Mutating an antibody Fv against a DUF1842 domain-containing protein

The target was a DUF1842 domain-containing protein, or one domain of it: MSDLLAGAYLAKGTIGNVGTPGAPIASFSLVVVPSQNSVSGTVVITQAVHGPDSHIVVPVTGKIYATGFGQFTQVVSLKGQYVHTFPPPAIGAFLADFDAHLAIDGSWNGTGGFSYYQHDIENVPVKAAANLQAELA

The starting antibody Fv had these heavy and light chains: VH: QVQLVQSGAEVKKPGASVKVSCKASGYTRTDLTFIWMRQAPGQGLEWMGWIHIELGVTKYADKFQGRVTFTLDTSISTAYMELSRLRSDDTAVYYCARNNSGKQAAAYWGQGTLVTVSS VL: DVVMTQSPLSLPVTLGQPASISCRSSQSLLDSDGNNFLHWYLQKPGQSPQLLIYKASNRASGVPDRFSGSGSGTDFTLKISRVEAEDVGVYYCMQSLNFPLTFGQGTKLEIK

Predicted starting complex, target first:
């Protein structure tokens, strides 16, 4: 048990153009276990739209690998599913896919993208929560 | 040991595209990267970009952005580099390489593929 | 872009004598964990490059112990304690800390 969790840590941050009106933002809260190349946690997608897509919670799992380079030392893949409901007056729901791919440094800053339902967000910043707070201040 | 075998030499006209393959044999890990470089005749080495094998994440050198595409066919352990809108100064030997365990950048190299662009 | 400068560009050496090649980078290659992202390659005539030294001082598998690397930050050295005929070729340093990855101009080692 102890060796399986060696070096585990929490990573929090955002994927998206924070500060751009209407931009979808994926906020992640992840447990990273480098010894197992594994990542798990939650992504919350937010955007300024009406209806059920304004706030989407996705449980995710994924993988993390070293690259051998200094600038983007790690690549991350996240996958998950969530219940997609249609905005009124439409009726219905189905299980929609989420995925994300990140190229990041050791502080979880870099670039990436994510997709959910019919939306694809590419080539946007990945920022650790501490860096996000500094930029907003 | 990992061996990287590239496709054969090609002669192209300006404006055409070329697609170079790089097949890994022996044991290939999906948690590593393929790196693409080129070497013009009598000159040094120039990095073109990389692609992560497991995740498909790419990084292209700015010089080639918009003209180069890296792809993978993991079912046959093969990476591809396609360069479009070829010019005479794209004449070079194109190399694929692979890092090792995230520590040794460009640890294994293919034999090289000569691409000649001439009118 | 990080500029990598090698010296000398031509290195004639007598068999059995030592050789030394310098590589200087325009900015530090030392990361926050104390690793130098500087690597050395040998391209023998008619062949593709082969890795000799990674992260400044670590010999790649199968590389003879007469090859050694040293240095940190911006100044790095590759040394060959006793040059053999099979060591002929062009030696390159390469940095992998920042994109684009960049190589030195090469040092041609030849037997005089």
């Amino acid at each position: 048990m102890s060796d399986l969790l060696a070096g585990a840590y929490l990573a929090k941050g955002t994927i998206g153009n924070v500060g751009t009106p209407g931009a979808p933002i994926a906020s992640f809260s992840l447990v990273v276990v480098p010894s197992q190349n594994s990542v798990s946690g939650t992504v919350v997608i937010t955007q300024a739209v009406h209806g059920p897509d304004s706030h989407i919670v996705v449980p995710v799992t994924g993988k993390i690998y070293a690259t051998g380079f200094g600038q983007f030392t790690q690549v991350v893949s996240l996958k998950g599913q969530y219940v997609h409901t249609f905005p009124p007056p439409a009726i219905g729901a189905f299980l929609a896919d989420f995925d994300a791919h990140l190229a990041i440094d050791g502080s979880w800053n870099g670039t990436g993208g994510f997709s959910y339902y019919q939306h694809d967000i590419e080539n946007v910043p990945v920022k650790a929560a501490a860096n996000l707070q500094a930029e907003l201040a | 040991q990992v061996q990287l075998v590239q496709s054969g030499a090609e002669v192209k006209k300006p404006g055409a595209s070329v697609k170079v393959s790089c097949k890994a044999s022996g044991y290939t890990r999906t948690d590593l990267t393929f790196i693409w470089m080129r070497q013009a005749p009598g000159q040094g080495l120039e990095w073109m970009g990389w692609i992560h094998i497991e995740l498909g994440v790419t990084k292209y050198a700015d010089k080639f952005q918009g003209r180069v595409t890296f792809t993978l066919d993991t079912s046959i352990s093969t990476a591809y580099m396609e360069l479009s809108r070829l010019r005479s100064d794209d004449t070079a030997v194109y190399y694929c390489a692979r890092n090792n365990s995230g520590k040794q950048a460009a640890a294994y190299w293919g034999q090289g593929t000569l691409v000649t662009v001439s009118s | 872009d990080v500029v990598m400068t090698q010296s000398p560009l031509s290195l004639p050496v007598t068999l059995g004598q030592p050789a030394s090649i310098s590589c200087r980078s325009s900015q530090s290659l030392l990361d926050s964990d104390g690793n130098n992202f500087l690597h050395w390659y040998l391209q023998k005539p008619g062949q593709s490059p082969q890795l000799l030294i990674y992260k400044a001082s670590n010999r790649a598998s199968g590389v003879p112990d007469r090859f050694s690397g040293s240095g940190s930050g911006t100044d790095f050295t590759l040394k060959i304690s006793r040059v053999e005929a099979e060591d002929v070729g062009v030696y390159y340093c390469m940095q992998s800390l920042n994109f684009p990855l960049t190589f030195g101009q090469g040092t041609k080692l030849e037997i005089k």

Numbering runs sequentially along each chain. The site centred on the target loop from T67 to F72 and the strands flanking it. Target F69 was surrounded by heavy T33, I35 and W50 and light F37, F99 and L101. Heavy CDR-H2 covered target Y65 and V75, while light CDR-L3 made backbone hydrogen bonds with target G70 and Q71.

Every structure and effect on binding here was a computational judgement from a predicted interface, not a measurement. Each mutant was built on and compared with the template, the best design so far.

The first mutant was heavy L55Y + heavy A105M. In CDR-H2, L55 lay against target Y65, V75, V76 and S77, while A105 in CDR-H3 only grazed target G68 and F69. Predicted binding was weaker, and the starting design remained the template. The mutant could not be placed reliably on the target, so no contacts explain the loss, although either larger side chain may have been hard to accommodate.

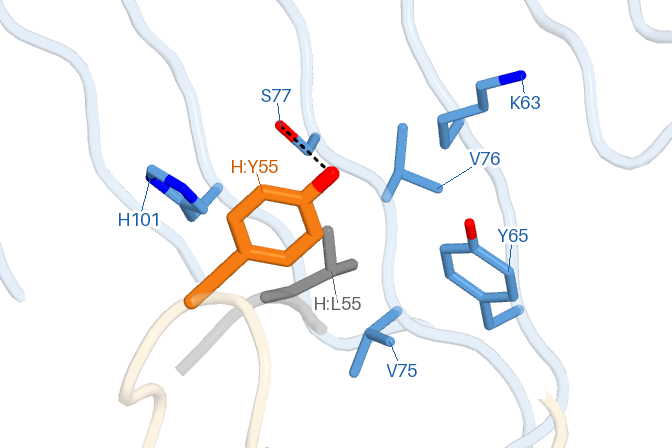
Heavy L55Y is shown with the old side chain in gray, the new one in orange, and target K63, Y65, V75, V76, S77 and H101 in blue. Each close-up shows one of several predicted models, with close polar atoms joined by dashes; only those that persist from model to model count as bonds in the text.

Next came heavy T30N + light F99H. Heavy T30, in CDR-H1, had no lasting target contact. Light F99, in CDR-L3, touched target F69, Q71 and F72, and its backbone hydrogen-bonded to Q71. This mutant was expected to be a much stronger binder and became the template. Light H99 kept all but the packing against Q71, and heavy N30 stayed free. Heavy L32 and H52 now reached target T67, H52 bonded to the backbone of target A66, and heavy D31 left target Y65. The heavy loops may have settled into a better fit, but neither mutation can be credited alone.

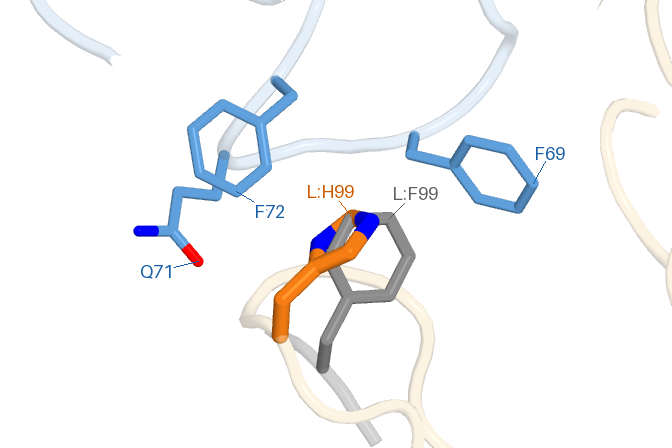
Light F99H is shown with target F69, Q71 and F72.

Heavy E54R reversed the charge of a CDR-H2 residue resting on target Y65. The predicted effect was positive, and the mutation was carried forward. Arginine rested on the same tyrosine, so the contacts alone do not explain the gain. Its flat, positively charged end plausibly suited an aromatic ring better than a carboxylate did.

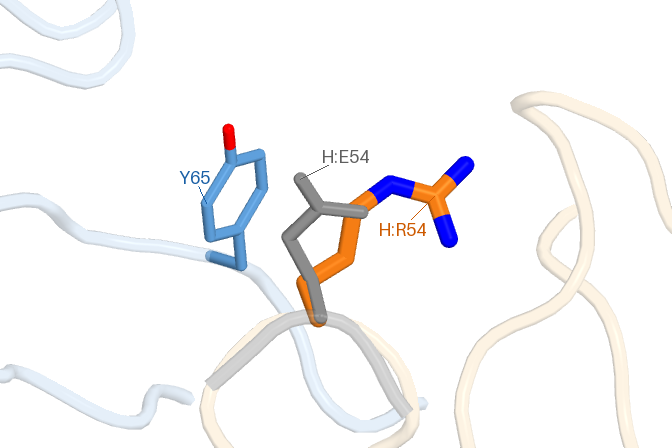
Heavy E54R is shown beside target Y65.

In heavy G102T + light L97G, the CDR-H3 glycine had no regular partner, while the CDR-L3 leucine touched target G70 and shared a backbone hydrogen bond with target Q71. Predicted binding was stronger, so both mutations joined the template. Heavy T102 found no partner either, and light G97 lost the packing but kept the bond. The leucine side chain thus seemed dispensable, though the gain could have come from a change in the shape of either loop.

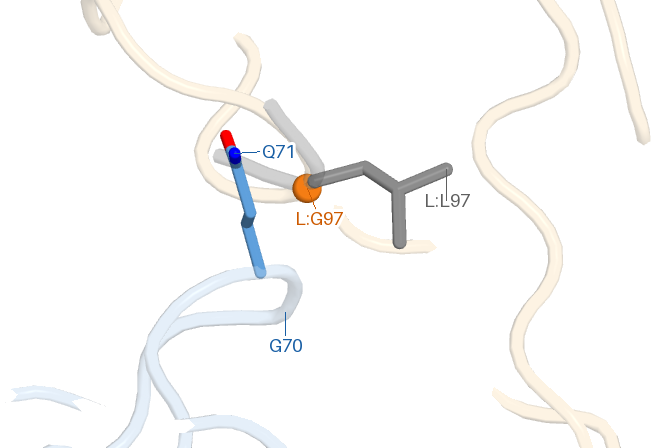
Light L97G is shown with target G70 and Q71.

Heavy H52D + heavy Q104T altered CDR-H2 and CDR-H3. H52 lay against target Y65, T67 and V75 and bonded to the A66 backbone, and Q104 touched target G68. The predicted effect was strongly negative, and the pair was dropped. Heavy D52 retained only V75, and heavy T104 merely brushed target F69. Among other shifts, heavy N99 lost its hydrogen bond to target T67. A short, charged aspartate probably could not replace the ring's packing, though the shorter residue at heavy 104 may also have contributed.

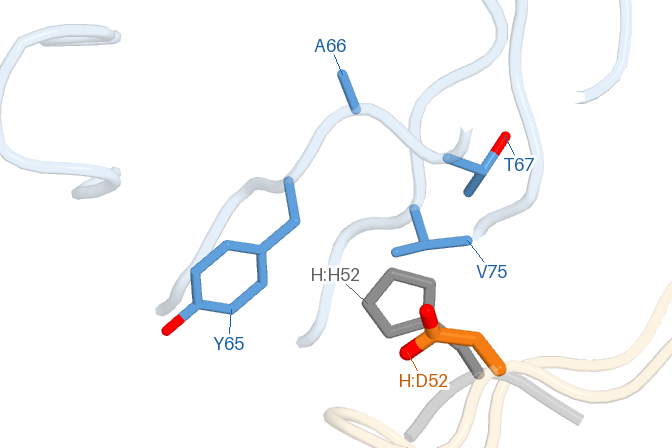
Heavy H52D is shown with target Y65, A66, T67 and V75.

Heavy R54K + light G97P replaced the arginine on target Y65 and the glycine bonded to target Q71. The result was expected to be a much weaker binder and was set aside. Heavy K54 still met Y65, but light P97 only skimmed target F69 and T73. The Q71 bond vanished, as did the neighbouring one between light S96 and target G70. Proline lacks a backbone NH and restricts loop shape, making it the likelier cause, although the lysine was not tested alone.

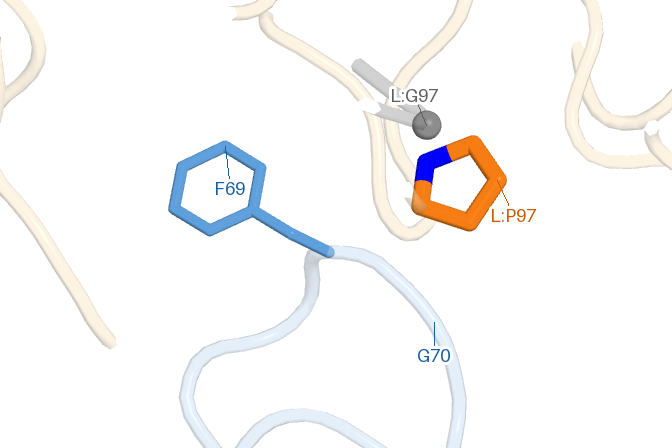
Light G97P is shown with target F69 and G70.

Both mutations of light D33N + light F37Y fell in CDR-L1, where D33 made no consistent contact and F37 lay against target F69 and G70. Predicted binding was essentially unchanged, and the template stayed. Light N33 remained unengaged and light Y37 kept both contacts, suggesting that the ring did the work and the added hydroxyl mattered little.

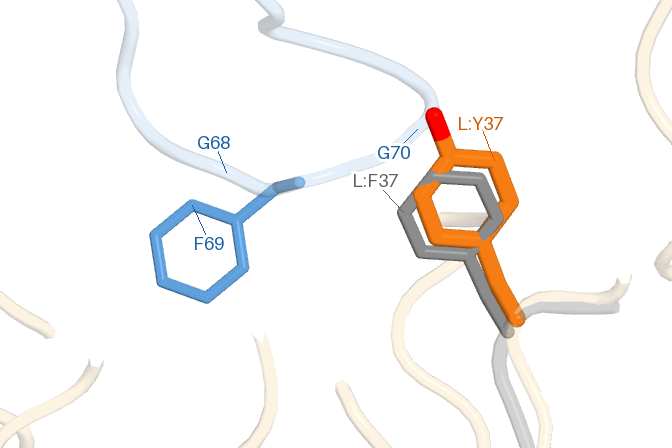
Light F37Y is shown with target G68, F69 and G70.

Heavy L55M + heavy K59E changed two CDR-H2 residues. In the template, L55 touched target K63, Y65, V75, V76 and S77, while K59 lay on target F72 and hydrogen-bonded to target T111. Binding was predicted to be far weaker, so neither was kept. Methionine touched the same residues as leucine, and glutamate kept F72 but lost the T111 bond. That loss and the charge reversal offer one explanation, and the greater flexibility of methionine offers another.

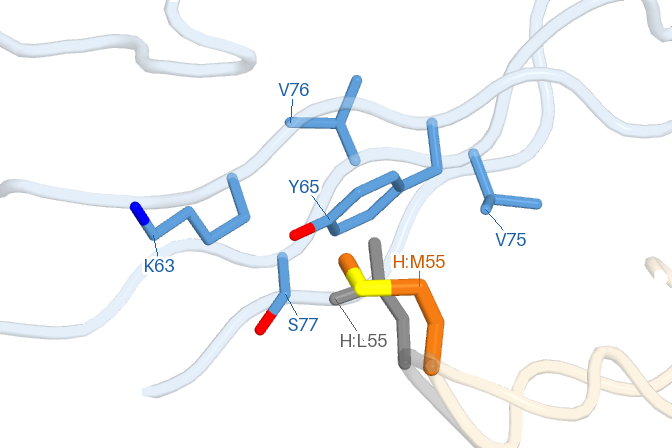
Heavy L55M is shown with target K63, Y65, V75, V76 and S77.

In heavy W50F + light S96D, the CDR-H2 tryptophan had covered target T67, F69 and V75, and the CDR-L3 serine had made a backbone bond with target G70. The predicted effect was sharply negative, leaving the template as it was. Heavy F50 kept the same partners, light D96 touched F69 and G70 and bonded to the G70 backbone, and heavy Q104 lost target G68. The smaller ring may have filled the space less well, or a charge beside target F69 may have been costly to bury.

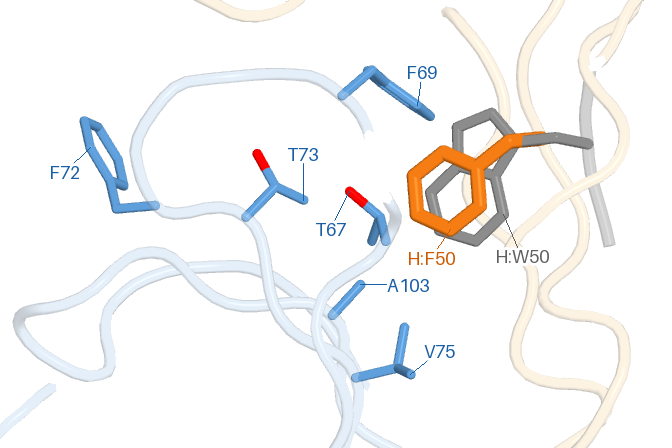
Heavy W50F is shown with target T67, F69, F72, T73, V75 and A103.

Heavy N99T changed the CDR-H3 residue that hydrogen-bonded to the backbone of target T67. This mutant was expected to bind much more weakly and was discarded. Threonine also made such a bond and added packing against target G68 and F69, so the contacts do not account for the result. Its branched side chain perhaps crowded the loop, a reminder that more contact need not mean a better fit.

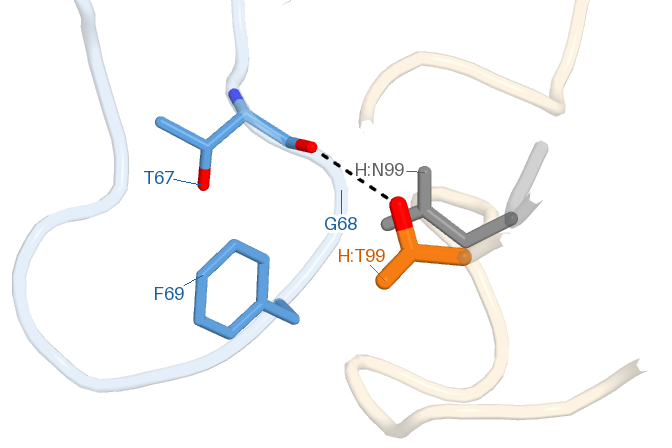
Heavy N99T is shown with target T67, G68 and F69.

Light G97A added a methyl group to the residue whose backbone bonded to target Q71. The predicted effect was about neutral, and glycine stayed. Alanine preserved the bond, consistent with a position that worked mainly through its backbone and had room for a small side chain.

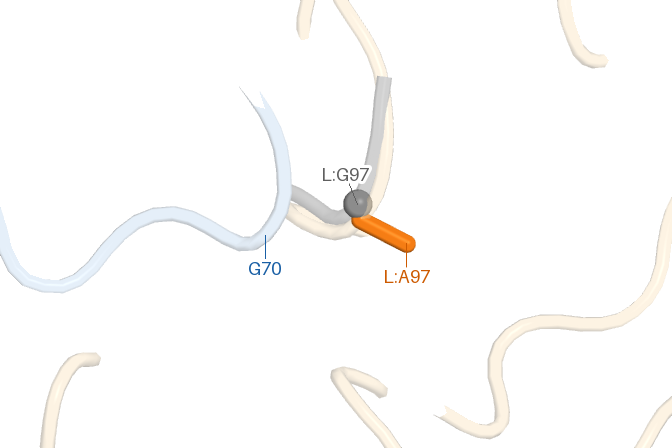
Light G97A is shown beside target G70.

Heavy R54W + heavy N99S revisited the arginine on target Y65 and the asparagine bonded to target T67. Predicted binding was much weaker, and the template was retained. Heavy W54 still lay on Y65, but heavy S99 lost the bond and made only glancing contact with target T67 and F69. Heavy K59 also lost its bond to target T111. Serine may have been too short to reach, though the bulky tryptophan could share the blame.

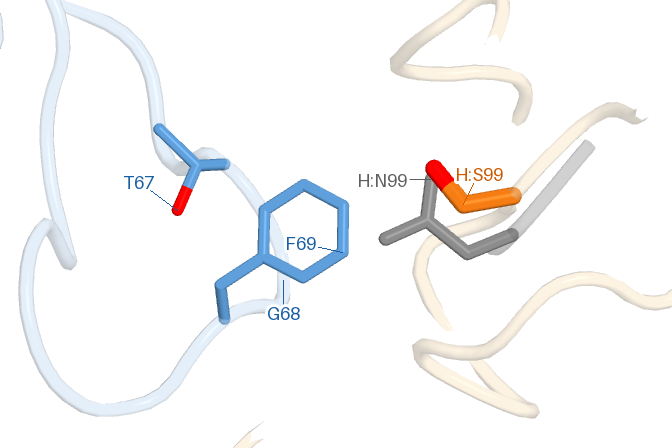
Heavy N99S is shown with target T67, G68 and F69.

Heavy T33R + light D33Y replaced a CDR-H1 threonine that touched target F69 and a CDR-L1 aspartate with no stable contact. A far weaker binder was expected, and the mutations were not adopted. No dependable model of this complex emerged, so its contacts are unknown. One possibility is that a long, charged arginine did not fit the enclosure around target F69.

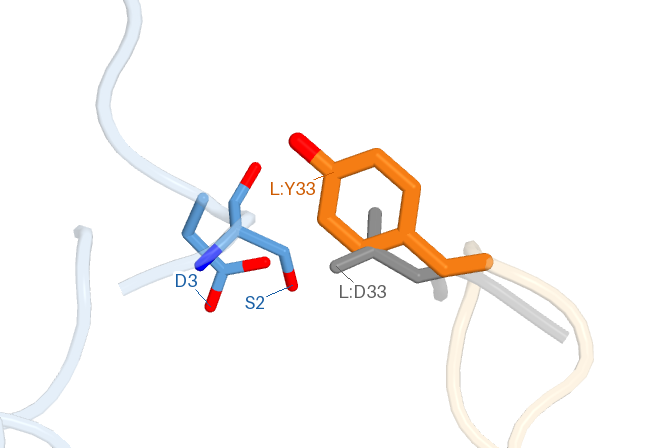
Light D33Y is shown with target S2 and D3, with the mutant overlaid on the template's pose.

Light D33K reversed the charge of that same unengaged aspartate. Predicted binding stayed about level, and the template kept D33. Lysine formed no persistent contact either, which suggests that charge at this position mattered little.

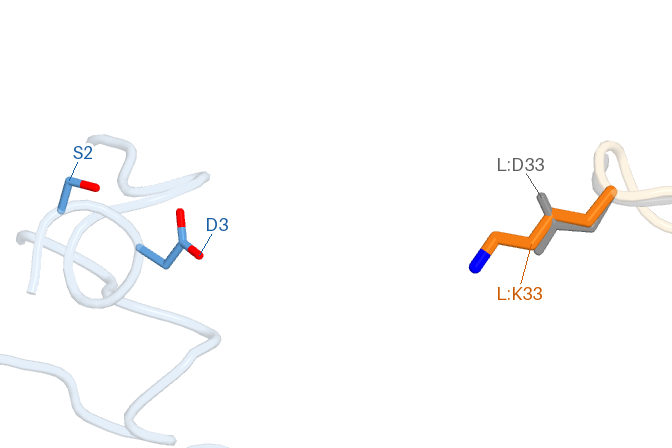
Light D33K is shown with target S2 and D3.

Light S96M + light H99P both lay in CDR-L3. S96 bonded through its backbone to target G70, while H99 touched target F69 and F72 and bonded through its backbone to target Q71. The predicted effect was strongly negative, and neither mutation was kept. Light M96 preserved its bond and reached F69, whereas light P99 touched Q71 and F72 but lost F69 and the hydrogen bond. Heavy R54 gained a bond to target Y65, and heavy K59 lost its bond to target T111. Proline's missing NH is a plausible cause, though methionine's bulk cannot be excluded.

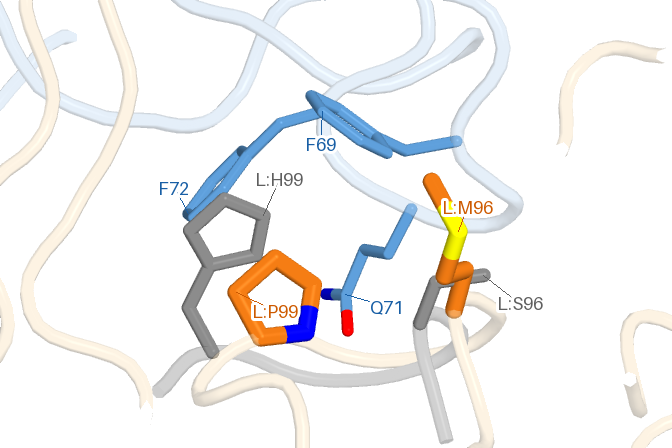
Light S96M + light H99P is shown with target F69, Q71 and F72.

The best design carried heavy T30N + E54R + G102T and light L97G + F99H, and was expected to be a much stronger binder than the start, with a confidently modelled interface: VH: QVQLVQSGAEVKKPGASVKVSCKASGYTRNDLTFIWMRQAPGQGLEWMGWIHIRLGVTKYADKFQGRVTFTLDTSISTAYMELSRLRSDDTAVYYCARNNSTKQAAAYWGQGTLVTVSS VL: DVVMTQSPLSLPVTLGQPASISCRSSQSLLDSDGNNFLHWYLQKPGQSPQLLIYKASNRASGVPDRFSGSGSGTDFTLKISRVEAEDVGVYYCMQSGNHPLTFGQGTKLEIK

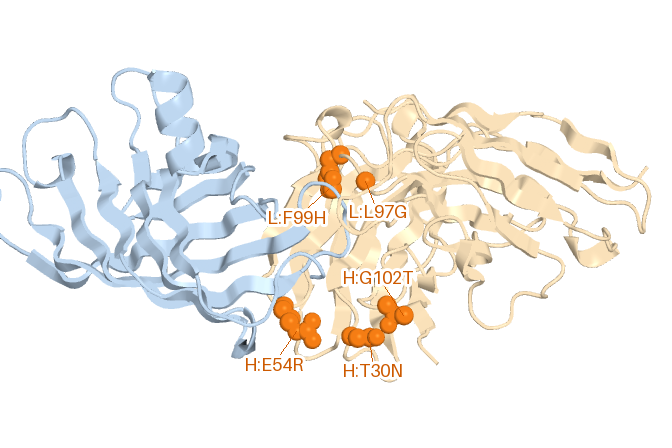
The whole final complex is shown with the target in pale blue, the binder in pale orange and the side chains that differ from the start as orange spheres.

The predictions favor a binder that encloses target F69 with uncharged, largely aromatic or aliphatic side chains: heavy T33, I35 and W50, and light F37, H99 and L101. They also favor a CDR-L3 backbone able to hydrogen-bond to target G70 and Q71, with serine at light 96 and glycine or alanine at light 97. Along the target strands, the preferred set is histidine at heavy 52, arginine at heavy 54, leucine at heavy 55 and lysine at heavy 59, while asparagine at heavy 99 holds the backbone of target T67. Arginine over glutamate at heavy 54 and asparagine over threonine at heavy 99 are the clearest preferences, because each was tested alone. Light 33 appears to tolerate asparagine or lysine, and light 37 tyrosine.

On the less certain evidence of paired mutations, the predictions argue against proline at light 97 or 99, new charges beside target F69, smaller residues at heavy 50 or 52, and losing the hydrogen bond from heavy K59 to target T111.